# Mutating a nanobody against a DUF4258 domain protein

The target is a DUF4258 domain-containing protein from the Parcubacteria group.

Target sequence: MTIVFTKHARAKFAVLRRHGIRVTEEMVIRAVERPEAVDHARAPLRIAQTTLDAAHVLRVIYRTAGRRRIIITFYPGRITQYGNRTTA

Starting nanobody, numbered sequentially along its chain: DVQLVESGGGLVQPGGSLRLSCAASESDFSEYLFAWYRQGPGEQRELVAVIDPLNDTFYADSVKGRFTISRDNAKNMVYLLMSNLRPEDTAVYYCNREDADPWGQGTQVTVSS

In silico complex, binder last:
Amino acid sequence: MTIVFTKHARAKFAVLRRHGIRVTEEMVIRAVERPEAVDHARAPLRIAQTTLDAAHVLRVIYRTAGRRRIIITFYPGRITQYGNRTTA
Amino acid sequence: DVQLVESGGGLVQPGGSLRLSCAASESDFSEYLFAWYRQGPGEQRELVAVIDPLNDTFYADSVKGRFTISRDNAKNMVYLLMSNLRPEDTAVYYCNREDADPWGQGTQVTVSS
Repeated sequence: MTIVFTKHARAKFAVLRRHGIRVTEEMVIRAVERPEAVDHARAPLRIAQTTLDAAHVLRVIYRTAGRRRIIITFYPGRITQYGNRTTA
Repeated sequence: DVQLVESGGGLVQPGGSLRLSCAASESDFSEYLFAWYRQGPGEQRELVAVIDPLNDTFYADSVKGRFTISRDNAKNMVYLLMSNLRPEDTAVYYCNREDADPWGQGTQVTVSS
């Protein structure tokens, strides 16, 4: 299993940092490899979700191509909006 | 529940332009990610464009450089400006807030001579 970042996804780290949001490459990879939830409602895309901090989850939008998971983008979502999706 | 209403579709010649609109009725509009999807005849629905709460945008390779997603938080509107349209862009276009269910009715875009 290989995780690949698009050019846009690579640039997203700096975008988030300018808004005071620190997300590392390791955090994105961990979210995709060991997600707390995966949302398939937006096929063919998948959204992997993990806790980011006390108020936010990290949502990672990716697609698969063979053995690769291609990271399209990621963003923080509020737990009050997304927390009920992670586990029953 | 959030309700999303797509409009602005129609019949257009190749090379033409259309602007699609998505009206949302919700109080936290500025905090959500919105996306446009499309589904052509006999095809699976595909992602076209994304705009997140930070106004950061993403485009599918097939539309990059031709389509522009935007939002107006004061009017609770999401837009998709489509330029240089091709027959392959023919589809029903759906606006969706990422966690909204169900899908709306969509708006038909037909690109034909």

All structures and outcomes described here are computed predictions, not laboratory measurements.

1. The first variant combines E31R in CDR1 with E98D in CDR3, for a large predicted gain. The shorter D98 keeps the salt bridge to target R59 and the hydrogen bond to target Y75, gives up target R42 and I47, and adds a hydrogen bond to target Y82. Binder R31 lies against target R78, despite their like charges, and makes a backbone hydrogen bond with target Q81. Either mutation could be responsible, and both enter the parent sequence, the best design so far.

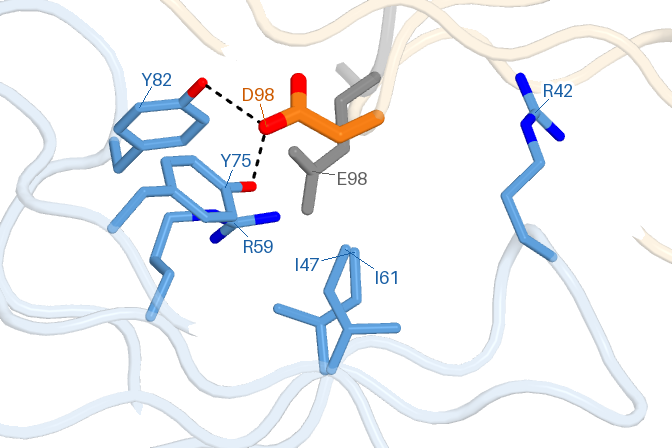
E98D near target R42, R59, Y75 and Y82, with the old side chain in gray, the new one in orange and target residues in blue. These views use one predicted model apiece and draw its polar contacts as dashes; a bond that most other predictions lack is treated as absent in the text.

2. L54V in CDR2 comes with N96H and D99A in CDR3. Predicted affinity is far lower, and the parent sequence stays. The variant has no reliable modelled placement, so only the old contacts offer clues: L54 rests on target H19, N96 hydrogen-bonds to target R42, and D99 pairs with target R85. Disturbing any of these could contribute.

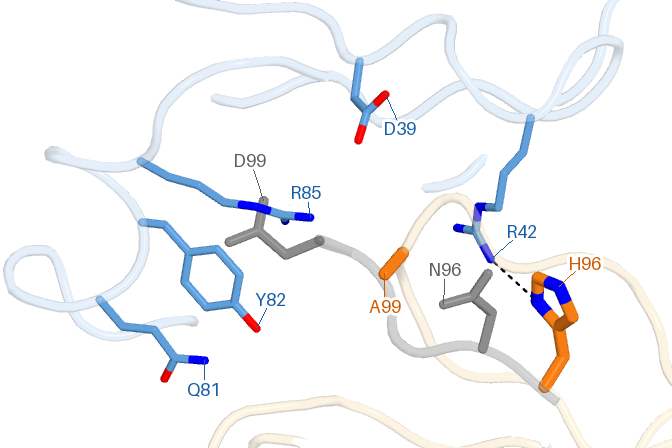
D99A and N96H with target D39, R42 and R85.

3. L54F alone comes out behind in the prediction and is dropped. Where leucine meets only target H19, phenylalanine also reaches target L16, I21 and P76, but the neighboring binder residue P53 loses its contact with target Y75. The ring may fit here only by shifting the loop, a reminder that a wider footprint need not help.

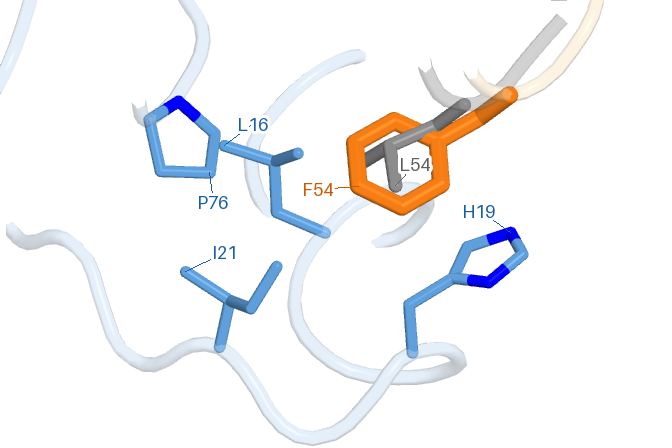
L54F among target L16, H19, I21 and P76.

4. Y32S, D56F and D99S alter all three CDRs, and the predicted effect is positive. F56 trades a salt bridge to target K12 and a hydrogen bond to target H8 for broad packing across the target's helical H8, A11, K12 and V15 and its strand residue T73. S32 hydrogen-bonds to target Q81. S99 loses the salt bridge to target R85, but removes a negative charge near target D39 and gains a backbone hydrogen bond with target R42. The contributions cannot be separated, and all three mutations are carried forward.

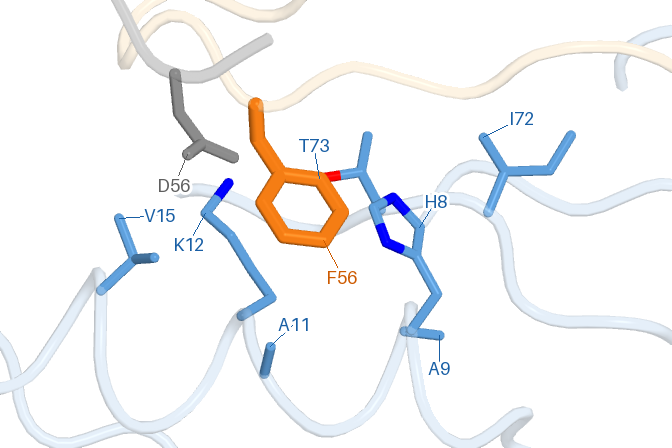
D56F beside target H8, A11, K12, V15 and T73.

5. The single mutation D98W gives a large predicted loss and is discarded. In the parent sequence, the aspartate pairs with target R59 and hydrogen-bonds to target Y75 and Y82. Tryptophan is uncharged and much bulkier, which probably explains why no convincing complex emerges.

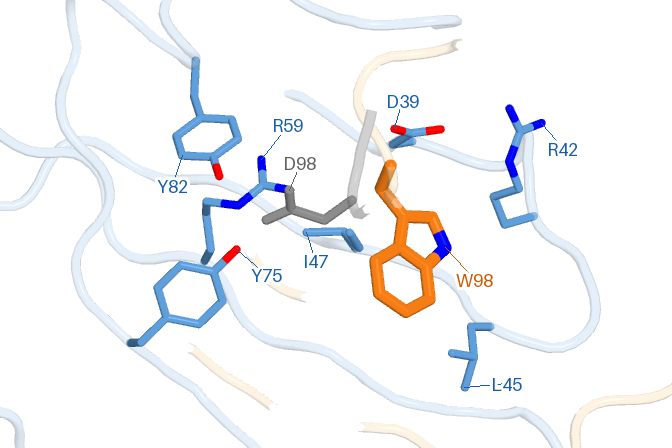
D98W with target R59, Y75 and Y82.

6. With R31S and L33W in CDR1 and V50M in CDR2, the variant falls far behind in the prediction, and its position on the target is uncertain. The parent sequence, which is retained, sets R31 against target R78, L33 against target I61 and Y75, and V50 against target I72. Larger side chains may not fit over these target strands, though the loss of R31 could also matter.

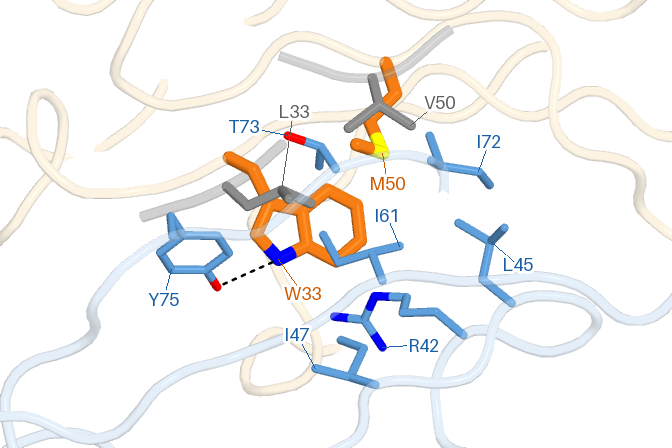
L33W and V50M facing target I61, I72 and Y75.

7. D52F and L54Q, both in CDR2, have a strongly negative predicted effect and are not kept. No dependable binding geometry is found. Phenylalanine cannot reproduce the salt bridge from D52 to target K12 or its hydrogen bond to target T73, while glutamine puts a polar group where L54 meets target V15 and H19.

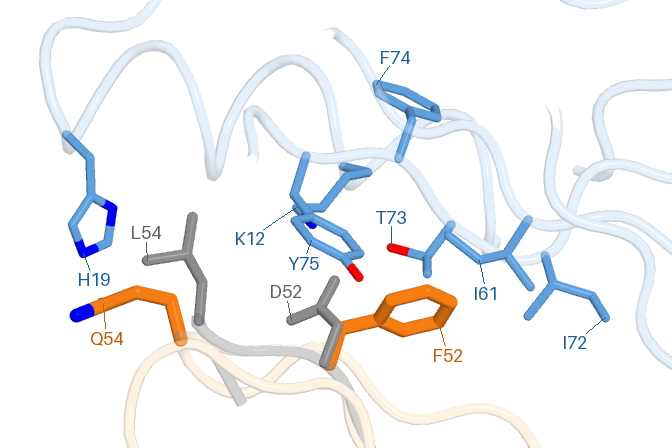
D52F and L54Q, overlaid on the parent sequence's pose, near target K12, H19, T73 and Y75.

8. Next, A35K in CDR1 is paired with F56H. The predicted loss is large, with no settled complex, and the parent sequence stands. Lysine brings length and charge to a position that just grazes the hydrophobic target L45. Histidine is more polar than F56 and may cover target A11 and V15 less well.

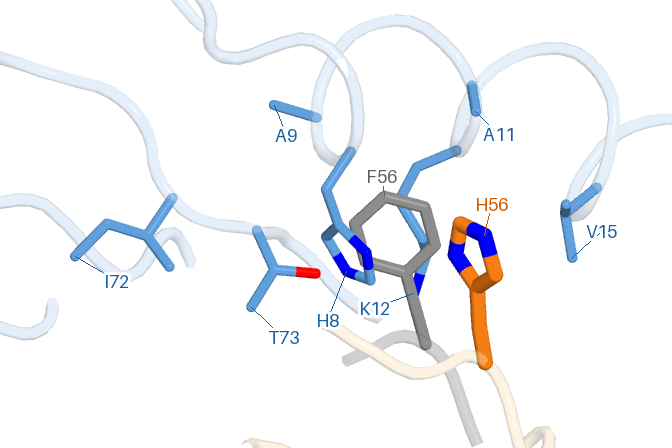
F56H alongside target H8, A11, K12 and V15.

9. F56E by itself lowers predicted affinity, so F56 remains. Glutamate still touches target K12 and V15, but it leaves target H8, A11 and T73 and forms no salt bridge with the lysine. Binder D52 also loses its hydrogen bond to target T73. An acid that gives up the ring's packing without pairing its charge appears to be a poor trade.

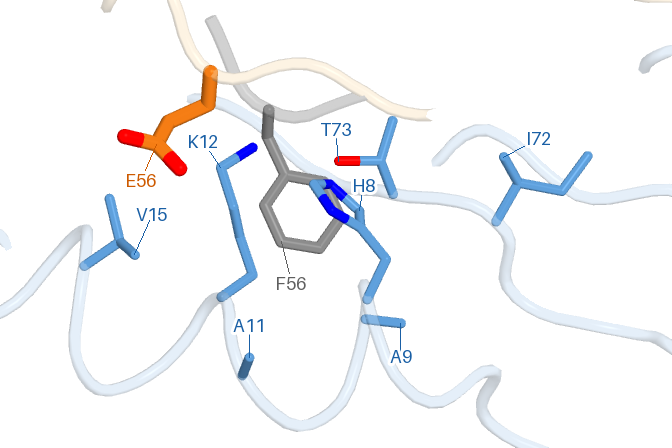
F56E with target H8, A11, K12, V15 and T73.

10. D28G and A35Y in CDR1, together with T57V in CDR2, come out far behind in the prediction and are set aside. Y35 gains contact with target L45, G28 nearly loses target Q81, and V57 keeps the backbone hydrogen bond with target H8. Elsewhere, binder Y37, V50 and F56 lose their contacts with target P44, I72 and V15, respectively. The bulky tyrosine may push the surfaces out of register, but it is not tested alone.

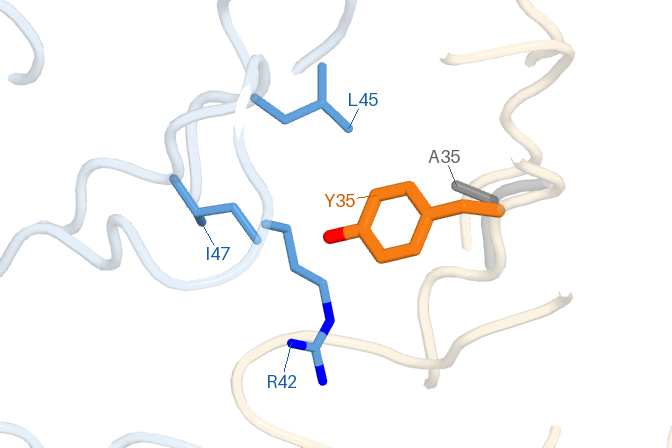
A35Y near target R42, L45 and I47.

11. R31E and F56D restore two starting residues, while A100G changes CDR3. Predicted affinity is about the same, and the parent sequence is unchanged. Binder E31 and D28 both form salt bridges with target R78, and D56 regains its bonds to target H8 and K12. These may offset the lost aromatic packing and the lost contact between binder D52 and target T73. A neutral result can hide opposing effects.

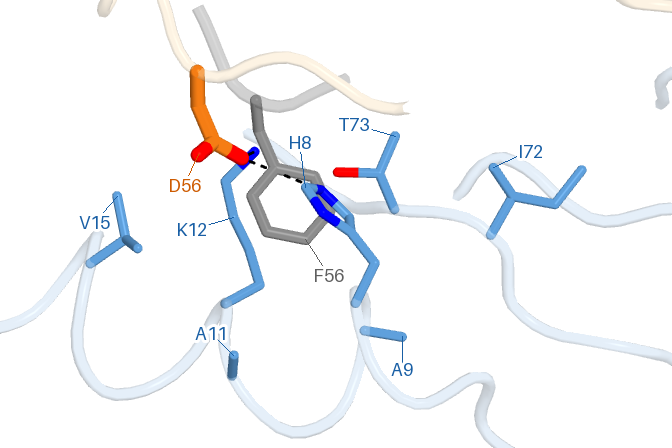
F56D next to target H8, K12, V15 and T73.

12. L54F is tried again on the current parent sequence, where it gives a predicted gain and is adopted. Leucine touches target V15 and H19, whereas the ring settles among target K12, L16, H19, I21, Y75 and P76, a largely hydrophobic and aromatic patch. Unlike in variant 3, it reaches target K12 and Y75, and binder P53 loses nothing. The backgrounds differ only by Y32S, D56F and D99S. Perhaps nearby F56 positions the loop to accept the ring.

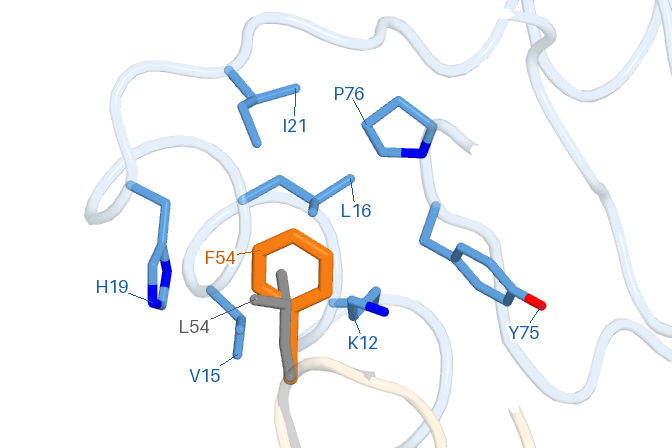
L54F among target K12, L16, H19, I21, Y75 and P76.

13. For S32G with F54H, the predicted effect is negative, and neither is retained. H54 stays against target K12, L16 and H19 but no longer reaches target I21, Y75 or P76. G32 lacks the serine's hydrogen bond to target Q81, and binder D28 and R31 lose contacts as well. Both a smaller, more polar ring and a looser CDR1 are plausible causes.

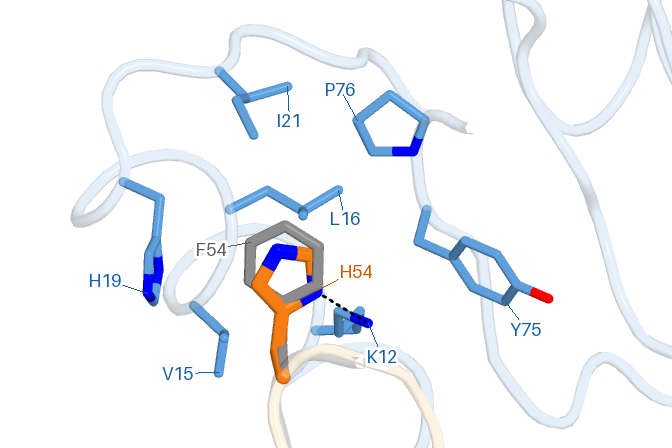
F54H with target K12, L16, H19, I21, Y75 and P76.

14. D52G, T57L and D98K together produce a large predicted loss and go no further. The complex cannot be modelled with confidence. Glycine removes the acid that pairs with target K12, and lysine puts a positive charge where D98 pairs with target R59. Either could be enough, and the role of T57L is unknown.

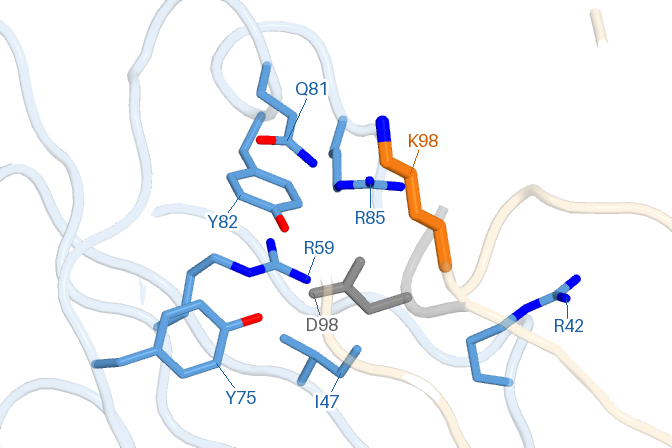
D98K, overlaid on the parent sequence's pose, near target R59, Y75 and Y82.

15. D28N leaves the prediction essentially level, and the parent sequence keeps D28. Asparagine lies against target Q81 just as aspartate does, which suggests that the charge at this position matters little in this background.

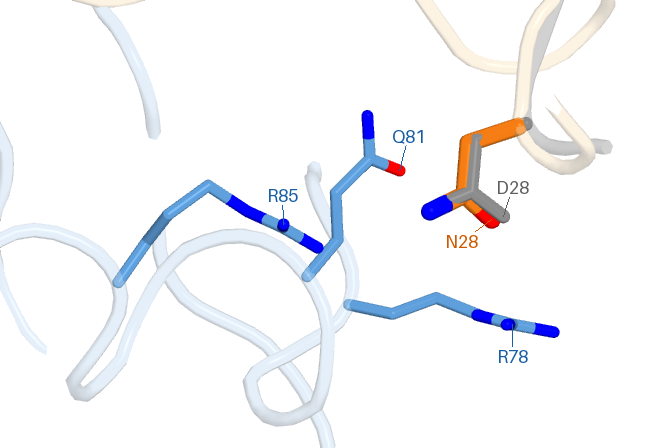
D28N near target R78, Q81 and R85.

16. When L33R in CDR1 is combined with R97K in CDR3, predicted affinity is much lower, and both are dropped. No well-defined arrangement emerges. Binder R97 only brushes target R42, and lysine preserves its charge. The likelier cause is therefore L33R, which introduces a charge where leucine covers target I61 and Y75, although this pair does not isolate it.

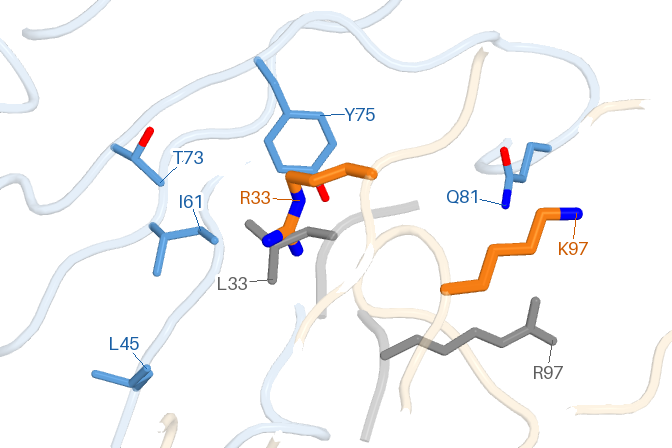
L33R and R97K with target L45, I61, Y75 and Q81.

17. F34Y in CDR1, with A100G and D101E in CDR3, comes out ahead in the prediction and becomes the parent sequence. Position 34 has no persistent target contact before or after, G100 just skims target R42, and E101 keeps a backbone hydrogen bond with that arginine. Binder N96 and R97 now engage target R42, while binder S99 and R31 lose backbone hydrogen bonds. CDR3 may settle better around the arginine, but the contacts do not clearly explain the gain.

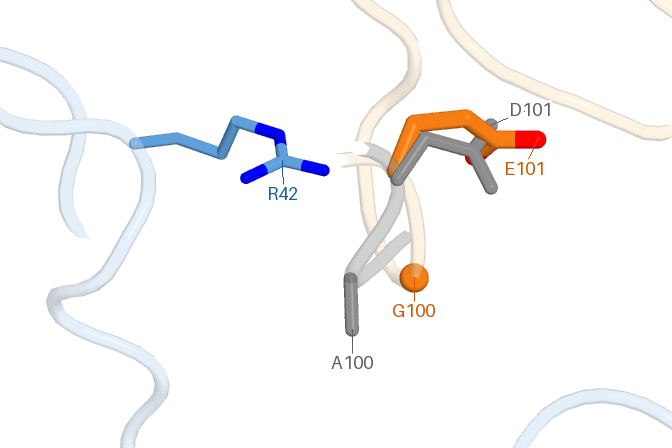
D101E and A100G around target R42.

18. D52I with G100S has a strongly negative predicted effect, so the parent sequence holds. There is no trustworthy complex to inspect. Isoleucine can replace neither the salt bridge to target K12 nor the hydrogen bond to target T73, and serine may also restrict a loop shape that G100 allows.

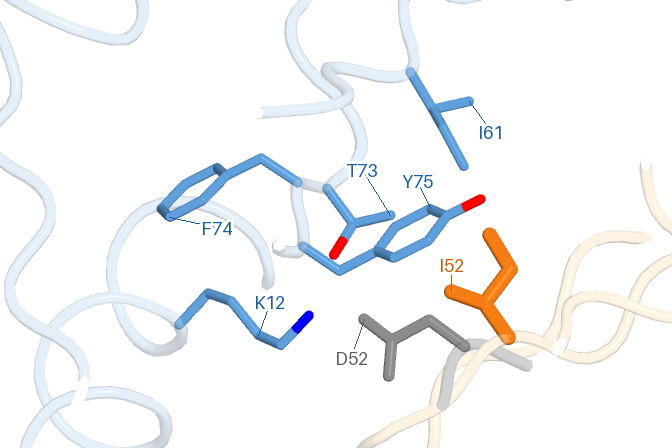
D52I beside target K12, T73 and Y75.

19. D28K, D52R and E101M replace three acids, for a large predicted loss, and none is kept. The nanobody finds no clear placement. In the parent sequence these positions meet target Q81, K12 and R42, respectively. Repulsion between binder R52 and target K12 is a likely contributor, and the overall shift toward positive charge may suit this arginine-rich site poorly.

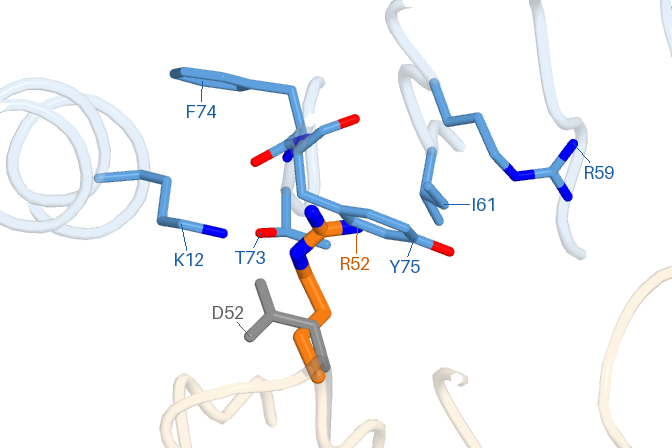
D52R, overlaid on the parent sequence's pose, near target K12, R59, T73 and Y75.

The best design overall is variant 17, which carries E31R, Y32S, F34Y, L54F, D56F, E98D, D99S, A100G and D101E. It comes out far ahead of the starting nanobody in the prediction, and its interface is modelled with confidence.

Final sequence: DVQLVESGGGLVQPGGSLRLSCAASESDFSRSLYAWYRQGPGEQRELVAVIDPFNFTFYADSVKGRFTISRDNAKNMVYLLMSNLRPEDTAVYYCNRDSGEPWGQGTQVTVSS

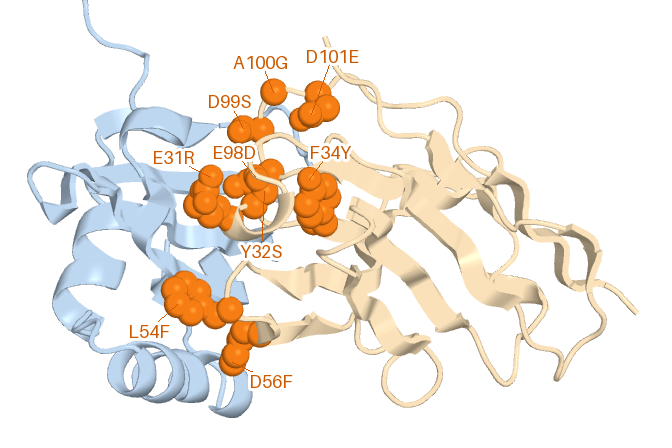
The whole final complex, with the target in pale blue, the binder in pale orange and side chains that differ from the start as orange spheres.

Against this target, the predictions favor a binder with two short acids: D52 facing target K12 and T73, and D98 facing target R59, Y75 and Y82. Every variant that replaces either aspartate shows a large predicted loss, although only D98W tests such a replacement alone.

They also favor hydrophobic packing around those acids. Binder F56 covers the target helix from H8 to V15, though aspartate holds level there in combination with other mutations. F54 fills the patch around target L16, I21 and P76, but helps only in the background containing S32, F56 and S99. Modest aliphatic side chains at binder positions 33 and 50 lie over target I61, Y75 and I72, while framework Y37 and L47 cover target L45. Polar contacts complete the interface, with binder S32 bonding to target Q81 and CDR3 making backbone hydrogen bonds with target R42.

The predictions argue against bulk or positive charge at binder positions 33, 35, 52 and 98, histidine at 54 or 56, and glutamate at 56. Most of these warnings come from combined mutations, so they are firmest for D98W and F56E.